Target, L-amino acid N-acyltransferase YncA from Bacillales: MNVREAVAADYKGIAKVHVDSWRTTYQGIVPDQYLNQLSYAQREEVWKNNLANGKVWVAEDSNGQIVGFANGGPERSGDYPDYQGEIYAIYILEEYHGNGLGKQLVKQVVNELKQQDMSTMLVLVLKDNPASQFYQALGAELIDTLEIEIASKKLYEDVYAWNQLPQL

Starting minibinder: QTKPEKALEEAVFLQKALKAFKKSGLTSEKDLRDLRDAFFRLARVLDEDDLVKKFEKAKTNKEAYAVALKLNYVYQRKND

In silico complex, binder last:
């Protein structure tokens, strides 16, 4: 397993991880119709754009297959002035969970935030997503809960935050 | 063209317009017109009527820019 900065050519692998991980992570939480309509091709175009505009880190197996990714940067909403940075997305294929890849990916995001002179960060997590336990184990605290809507279903997002970037 | 594909196309235009307007120091009339056009196109695709009202009520370039940034954030959150 290797964690590295993504290159432009990684867009297909990142898109596959994103779609597959959404389907495994949010089954039973997000409406099935929404999950079934996710498109690999559409997601590939999203990641082509994202890779042109920001840094992404990937986890790859020994064959060079992308099995996980994460990105982050400045806090985007403007609603949390005490928190400078944000983890935007982190996903790992379900079969690769439990191998320490999540911590390694967060470490890369944290290192980038430190290089930008940031000392705090947050992440938004759908309530009922077990990833909240992962962030809490890294020292995050719940600071807010927001109502959102996906495919006409009301859902909630928890905001987890670090008052100091974690030591990873 | 599907709705997600149209949203991406319009979001790319908004992101380019945001960058150009910011680079001008929020002063270029051309970049503001481009930002306005890109904003309304994406807002229509995302059905963001409240942000449209806020954008139309903006009295300064800084206020308009802030509302356009919020629309881009709404798009980004849907894709995280």
């Amino acid at each position: 397993m290797n964690v590295r900065e993504a290159v432009a050519a990684d867009y297909k692998g990142i898109a596959k991880v994103h779609v597959d991980s959404w389907r495994t992570t949010y089954q039973g939480i997000v409406p099935d119709q929404y999950l079934n309509q996710l498109s690999y091709a559409q997601r590939e175009e999203v990641w082509k754009n994202n890779l042109a505009n920001g840094k992404v880190w990937v986890a790859e197996d020994s064959n060079g297959q992308i099995v996980g990714f994460a990105n982050g940067g400045p806090e985007r909403s403007g609603d949390y002035p005490d928190y400078q940075g944000e983890i935007y997305a982190i996903y790992i294929l379900e079969e690769y969970h439990g191998n320490g890849l999540g911590k390694q990916l967060v470490k890369q995001v944290v290192n980038e935030l430190k290089q930008q002179d940031m000392s705090t960060m947050l992440v938004l997590v759908l309530k009922d997503n077990p990833a909240s336990q992962f962030y809490q184990a890294l020292g995050a605290e719940l600071i807010d809960t927001l109502e959102i809507e996906i495919a006409s279903k009301k859902l909630y997002e928890d905001v987890y935050a670090w008052n100091q970037l974690p030591q990873l | 063209q599907t709705k997600p594909e149209k949203a991406l196309e319009e979001a790319v235009f908004l992101q380019k317009a945001l960058k150009a307007f910011k680079k001008s120091g929020l002063t270029s009339e051309k970049d503001l017109r481009d930002l306005r056009d890109a904003f309304f196109r994406l807002a229509r695709v995302l059905d963001e009527d409240d942000l449209v009202k806020k954008f139309e009520k903006a009295k300064t370039n800084k206020e308009a820019y802030a509302v356009a940034l919020k629309l881009n954030y709404v798009y980004q959150r849907k894709n995280d």

All structures and effects on binding described here were computed, not measured.

## Variant 1

In silico, Leu42Met + Lys78Gln raised affinity for the target, and both mutations were kept. Binder position 42, in helix 2, had no lasting target contact with either side chain, and position 78, in helix 4, only grazed target Tyr34. Elsewhere, binder Pro4 gained a backbone hydrogen bond to target Gln42, but contacts at the mutated sites did not explain the gain.

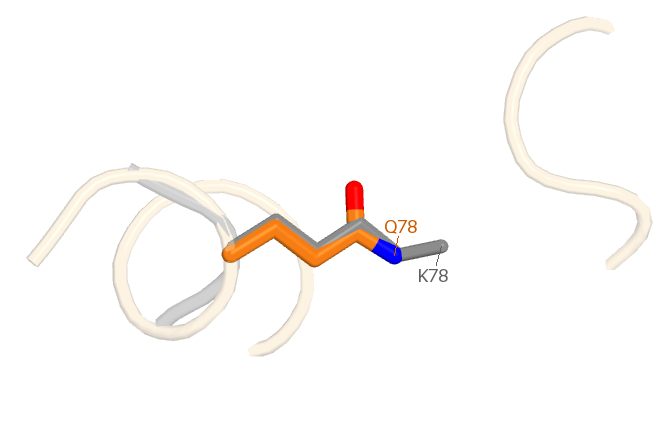
Lys78Gln, with the old side chain gray and the new one orange; target residues, blue in close-ups, are too distant to appear here. These views use one predicted model apiece and draw its polar contacts as dashes; the text counts only contacts that most of the models share.

## Variant 2

The binder was changed by Asn79Gln + Asp80Ser, and predicted binding was impaired. Gln79, at the end of helix 4, still hydrogen-bonded to target Arg43. The terminal Ser80 kept the backbone hydrogen bonds to target His18, Trp22 and Tyr91, but the salt bridge to target Arg76 became a hydrogen bond. Binder Pro4 also lost its backbone bond. Removing the charge pair may have contributed, though neither mutation was tested alone. Both were dropped.

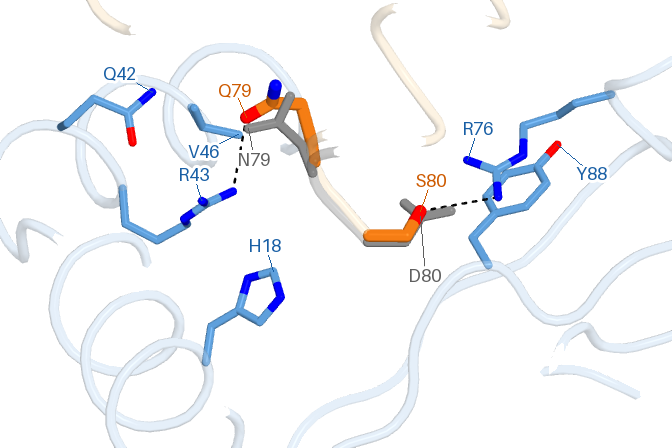
Asn79Gln + Asp80Ser among target His18, Gln42, Arg43, Val46, Arg76 and Tyr88.

## Variant 3

With Glu5Lys + Gln15Asn + Arg77Ala, modelled binding went down sharply, and the set was discarded. In helix 1, Glu5 had brushed target Gln42 and Gln15 had hydrogen-bonded to target Asn49. In helix 4, Arg77 had rested against target Leu124 and formed a salt bridge with target Glu157. Shorter side chains at 15 and 77 might miss those partners, but the variant could not be placed reliably on the target.

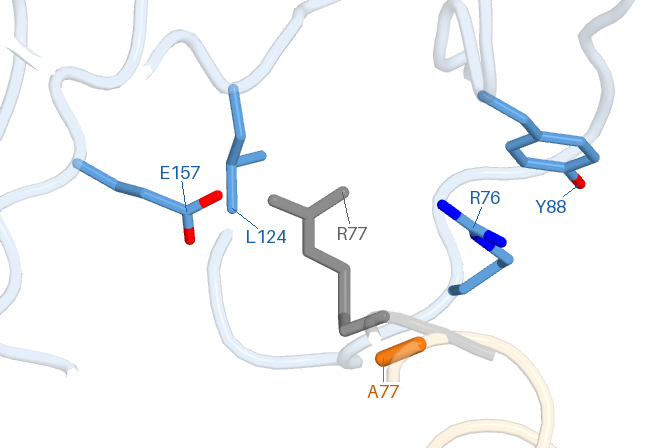
Arg77Ala with target Arg76, Tyr88, Leu124 and Glu157.

## Variant 4

By calculation, Lys19Glu + Asn79Glu greatly lowered affinity, and the pair was not kept. Binder Lys19, in helix 1, had hydrogen-bonded to target Asn53, and binder Asn79 to target Arg43. No trustworthy bound structure emerged, so the effect of each new negative charge remained unclear.

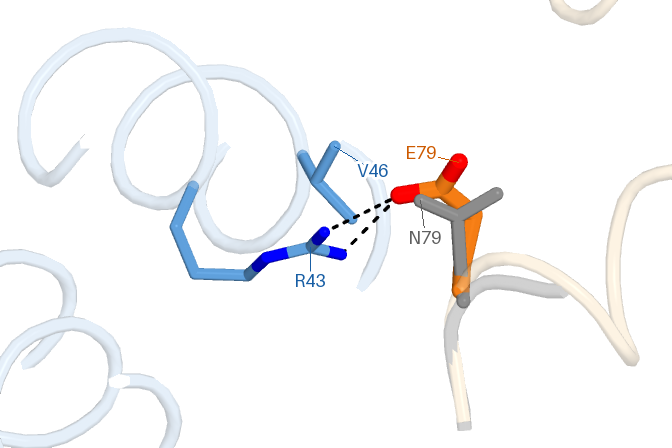
Asn79Glu beside target Arg43 and Val46.

## Variant 5

The binder received Asp80Gln alone, with essentially no net effect on predicted binding. Gln80 kept the three backbone hydrogen bonds and gave up the salt bridge to target Arg76, while binder Pro4 lost its backbone bond. In exchange, the longer, neutral side chain lay against target Tyr88 and no longer put a negative charge near target Glu86. These effects plausibly cancelled. The best design so far retained Asp80.

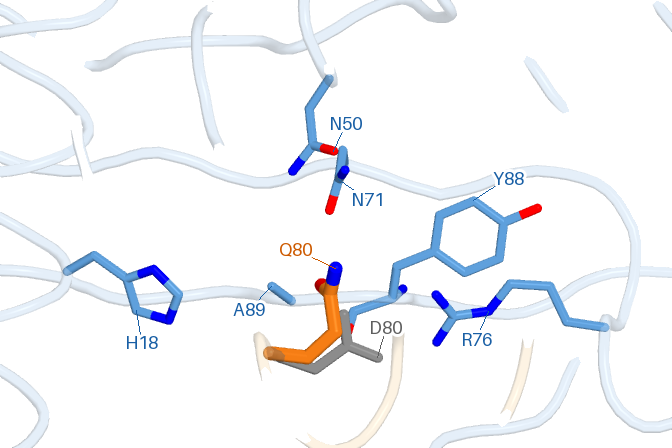
Asp80Gln among target His18, Asn50, Asn71, Arg76, Tyr88 and Ala89.

## Variant 6

When Asp80Glu was made, computed binding went up, giving a new best design so far. Glutamate has the reach of glutamine and the charge of aspartate. It met target Tyr88 while keeping both the salt bridge to target Arg76 and the backbone hydrogen bonds, and the close approach to the like-charged target Glu86 disappeared. One extra methylene apparently let packing and charge pairing coexist.

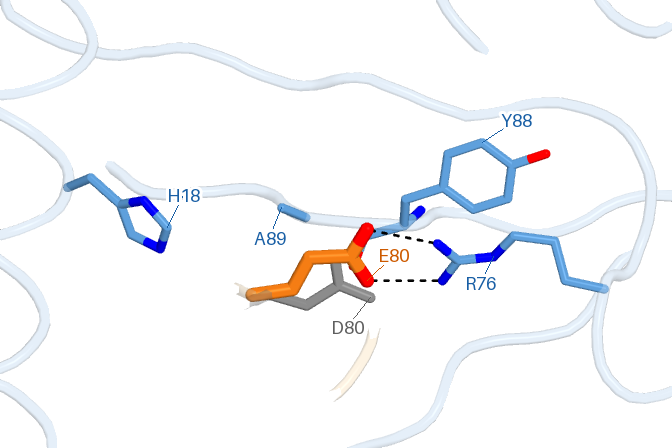
Asp80Glu with target His18, Arg76, Tyr88 and Ala89.

## Variant 7

In the model, Val12Glu + Lys19Arg + Glu80Gln lowered affinity markedly, and all three were set aside. Binder Val12, in helix 1, had packed against target Asn49, which Glu12 hardly reached. Arg19 lost the hydrogen bond to target Asn53, and Gln80 lost the salt bridge to target Arg76. Variants 5 and 6 suggested that Gln80 explained part of the loss, and the looser helix 1 contacts probably added to it.

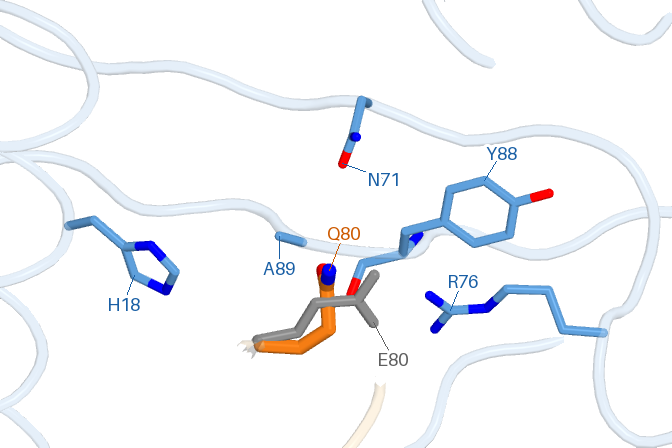
Glu80Gln near target His18, Asn71, Arg76, Tyr88 and Ala89.

## Variant 8

Binder helix 4 was changed by Tyr75Ile + Gln76Asp, and a large predicted impairment of binding followed. Tyr75 had only skimmed target Val46, whereas binder Gln76 had both packed against and hydrogen-bonded to target Arg76. An aspartate might seem a natural partner for that arginine, but it is shorter than glutamine and, like isoleucine, not among the strongest helix formers. The complex was too uncertain to show a cause, and neither mutation was retained.

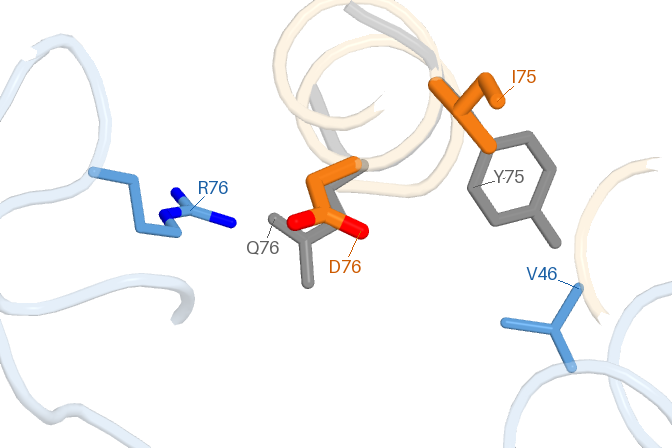
Tyr75Ile + Gln76Asp with target Val46 and Arg76.

## Variant 9

With Arg33Lys, predicted binding stayed about where it was. This helix 2 position of the binder kept its positive charge and made no persistent target contact before or after, consistent with a neutral swap. Arg33 stayed.

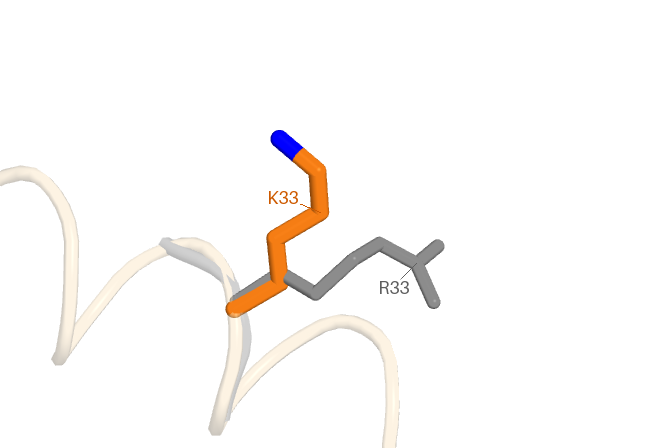
Arg33Lys, with no target residue near enough to draw.

## Variant 10

In silico, Pro4Glu + Asp49Glu + Thr60Ser raised affinity, and all three entered the best design so far. Glu4, early in helix 1, packed against target Gln42 and made a backbone hydrogen bond to it, just as proline had. Binder positions 49, in helix 3, and 60, in a loop, had no stable target contact either way. The contacts did not explain the gain or single out a mutation.

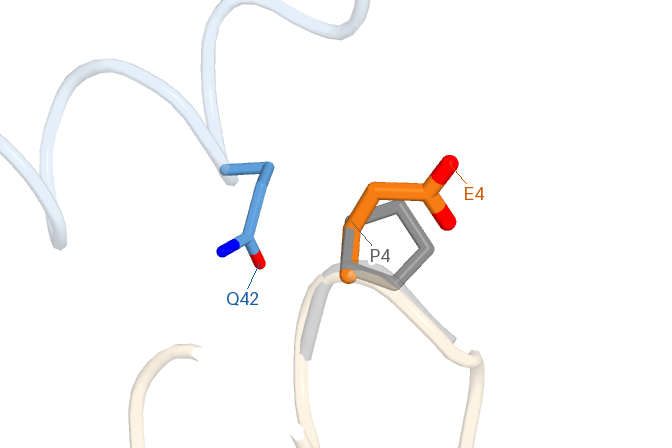
Pro4Glu beside target Gln42.

## Variant 11

The binder took Glu4Asn + Leu8Ala + Arg77Phe, and modelled binding was severely impaired. It also sat differently on the target. Asn4 contacted target Gln42 and Val46, but Ala8, in helix 1, lost leucine's packing against target Glu45 and Val46. Phe77 traded the salt bridge to target Glu157 for a hydrophobic group of target residues: Trp22, Val30, Leu126, Ile148, Ile150 and Leu155. This new packing apparently could not make up for what was lost, and the set was rejected.

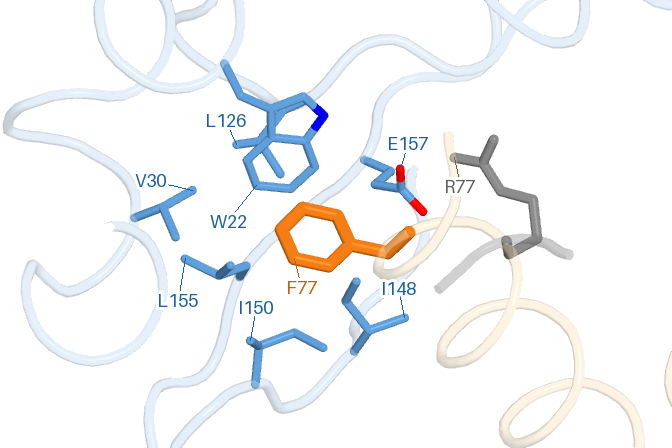
Arg77Phe among target Trp22, Val30, Leu126, Ile148, Ile150, Leu155 and Glu157.

## Variant 12

When Lys70Ile + Tyr73Asp + Arg77His were made, expected binding fell steeply, and none was kept. Binder Lys70 had formed a salt bridge with target Asp79 and a hydrogen bond to the backbone of target Ser77. Binder Tyr73 had lain against Arg76 and Ser77 in the same target loop, and binder Arg77 had paired with target Glu157. Removing two positive charges and a large aromatic ring probably stripped helix 4 of much of its hold, although the new contacts could not be modelled with confidence.

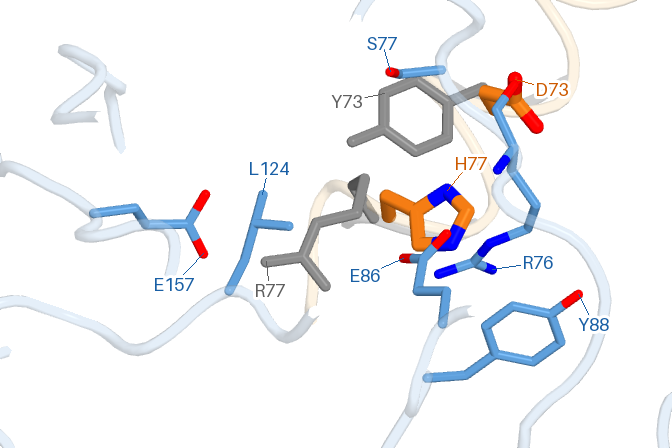
Tyr73Asp + Arg77His, laid onto the earlier design's pose, with target Arg76, Ser77, Glu86, Tyr88, Leu124 and Glu157.

## Variant 13

By calculation, Leu8Phe + Arg77Met + Glu80Asn cut affinity substantially, so the best design so far stood. Phe8 kept leucine's partners and added target Asn49. Met77 still touched target Leu124 but could not pair with target Glu157. Asn80 kept its backbone bonds and hydrogen-bonded to the backbone of target Tyr88, but lost the salt bridge to target Arg76. Binder Glu4, Gln15 and Lys70 each lost a hydrogen bond too. These polar losses likely outweighed any added packing.

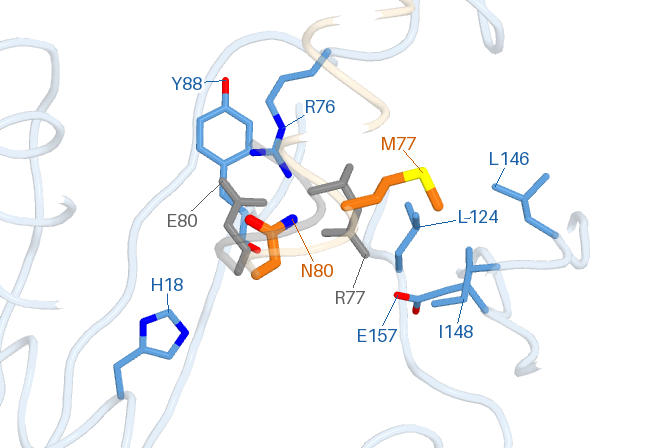
Arg77Met + Glu80Asn with target His18, Arg76, Tyr88, Leu124, Leu146, Ile148 and Glu157.

## Variant 14

The binder was changed by Arg77Lys + Asn79Met, which impaired predicted binding. Lys77 preserved the salt bridge to target Glu157 but no longer packed against target Leu124. Met79 touched target Val46 and kept the backbone bond to target Arg43, but lost the side-chain hydrogen bond. Arginine's packing, asparagine's amide or both may have mattered. The pair was dropped.

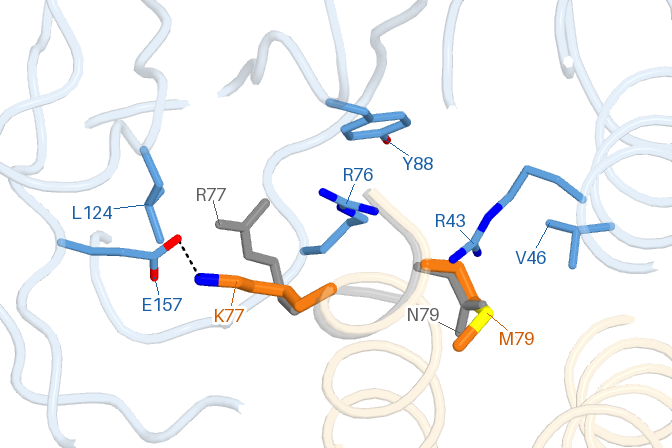
Arg77Lys + Asn79Met near target Arg43, Val46, Arg76, Tyr88, Leu124 and Glu157.

## Variant 15

With Lys19Glu + Asn79Glu, the mutations of variant 4 on the updated binder, computed binding again went far down. This time the contacts could be read. Glu79 formed a salt bridge with target Arg43, but Glu19 lost contact with target Asn53, and binder Glu80 lost its backbone hydrogen bond to target His18. The new charge pair seemingly did not repay those losses, and neither mutation was kept.

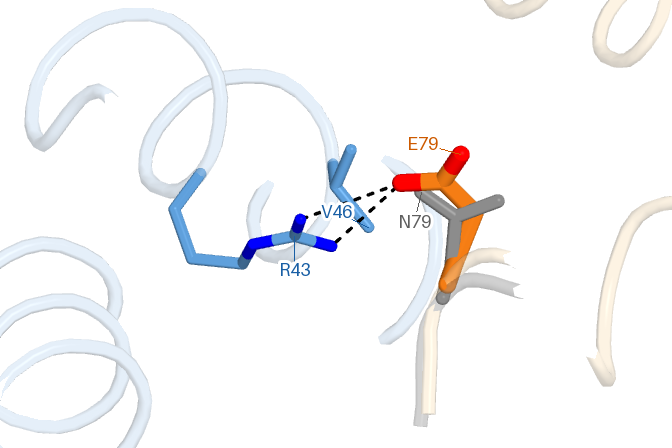
Asn79Glu with target Arg43 and Val46.

## The resulting design

Variant 10 was best overall, with far better predicted binding than the starting binder. It carried Pro4Glu + Leu42Met + Asp49Glu + Thr60Ser + Lys78Gln + Asp80Glu, and its interface was modelled with confidence.

Final sequence: QTKEEKALEEAVFLQKALKAFKKSGLTSEKDLRDLRDAFFRMARVLDEEDLVKKFEKAKSNKEAYAVALKLNYVYQRQNE

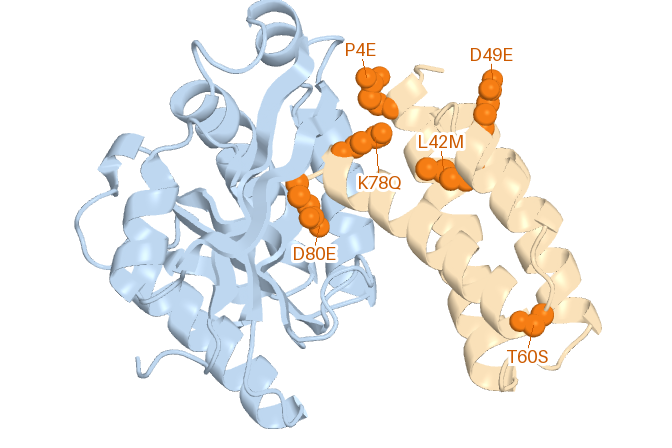
The whole final complex, with the target pale blue, the binder pale orange and side chains that differ from the start as orange spheres.

The predictions favor a binder that holds YncA through helix 1, helix 4 and the C-terminal residue. The clearest preference is glutamate at position 80, the only improving mutation tested alone. Its backbone bonds to target His18, Trp22 and Tyr91, while its long acidic side chain reaches both target Arg76 and Tyr88.

The other preferences are inferred from combined mutations. In helix 4, they are a positive Lys70 for target Asp79, an aromatic Tyr73 and a polar Gln76 for the target's Arg76 loop, Arg77 for both target Glu157 and Leu124, and the amide of Asn79 for target Arg43. In helix 1, they are a hydrophobic Leu8 against target Glu45 and Val46, and hydrogen-bonding Gln15 and Lys19 for target Asn49 and Asn53, with Glu4 resting on target Gln42.

The predictions argue against removing the positive charge at binder position 77, shrinking Leu8, making positions 19 and 79 acidic together, or trading established salt bridges and hydrogen bonds for extra hydrophobic contact.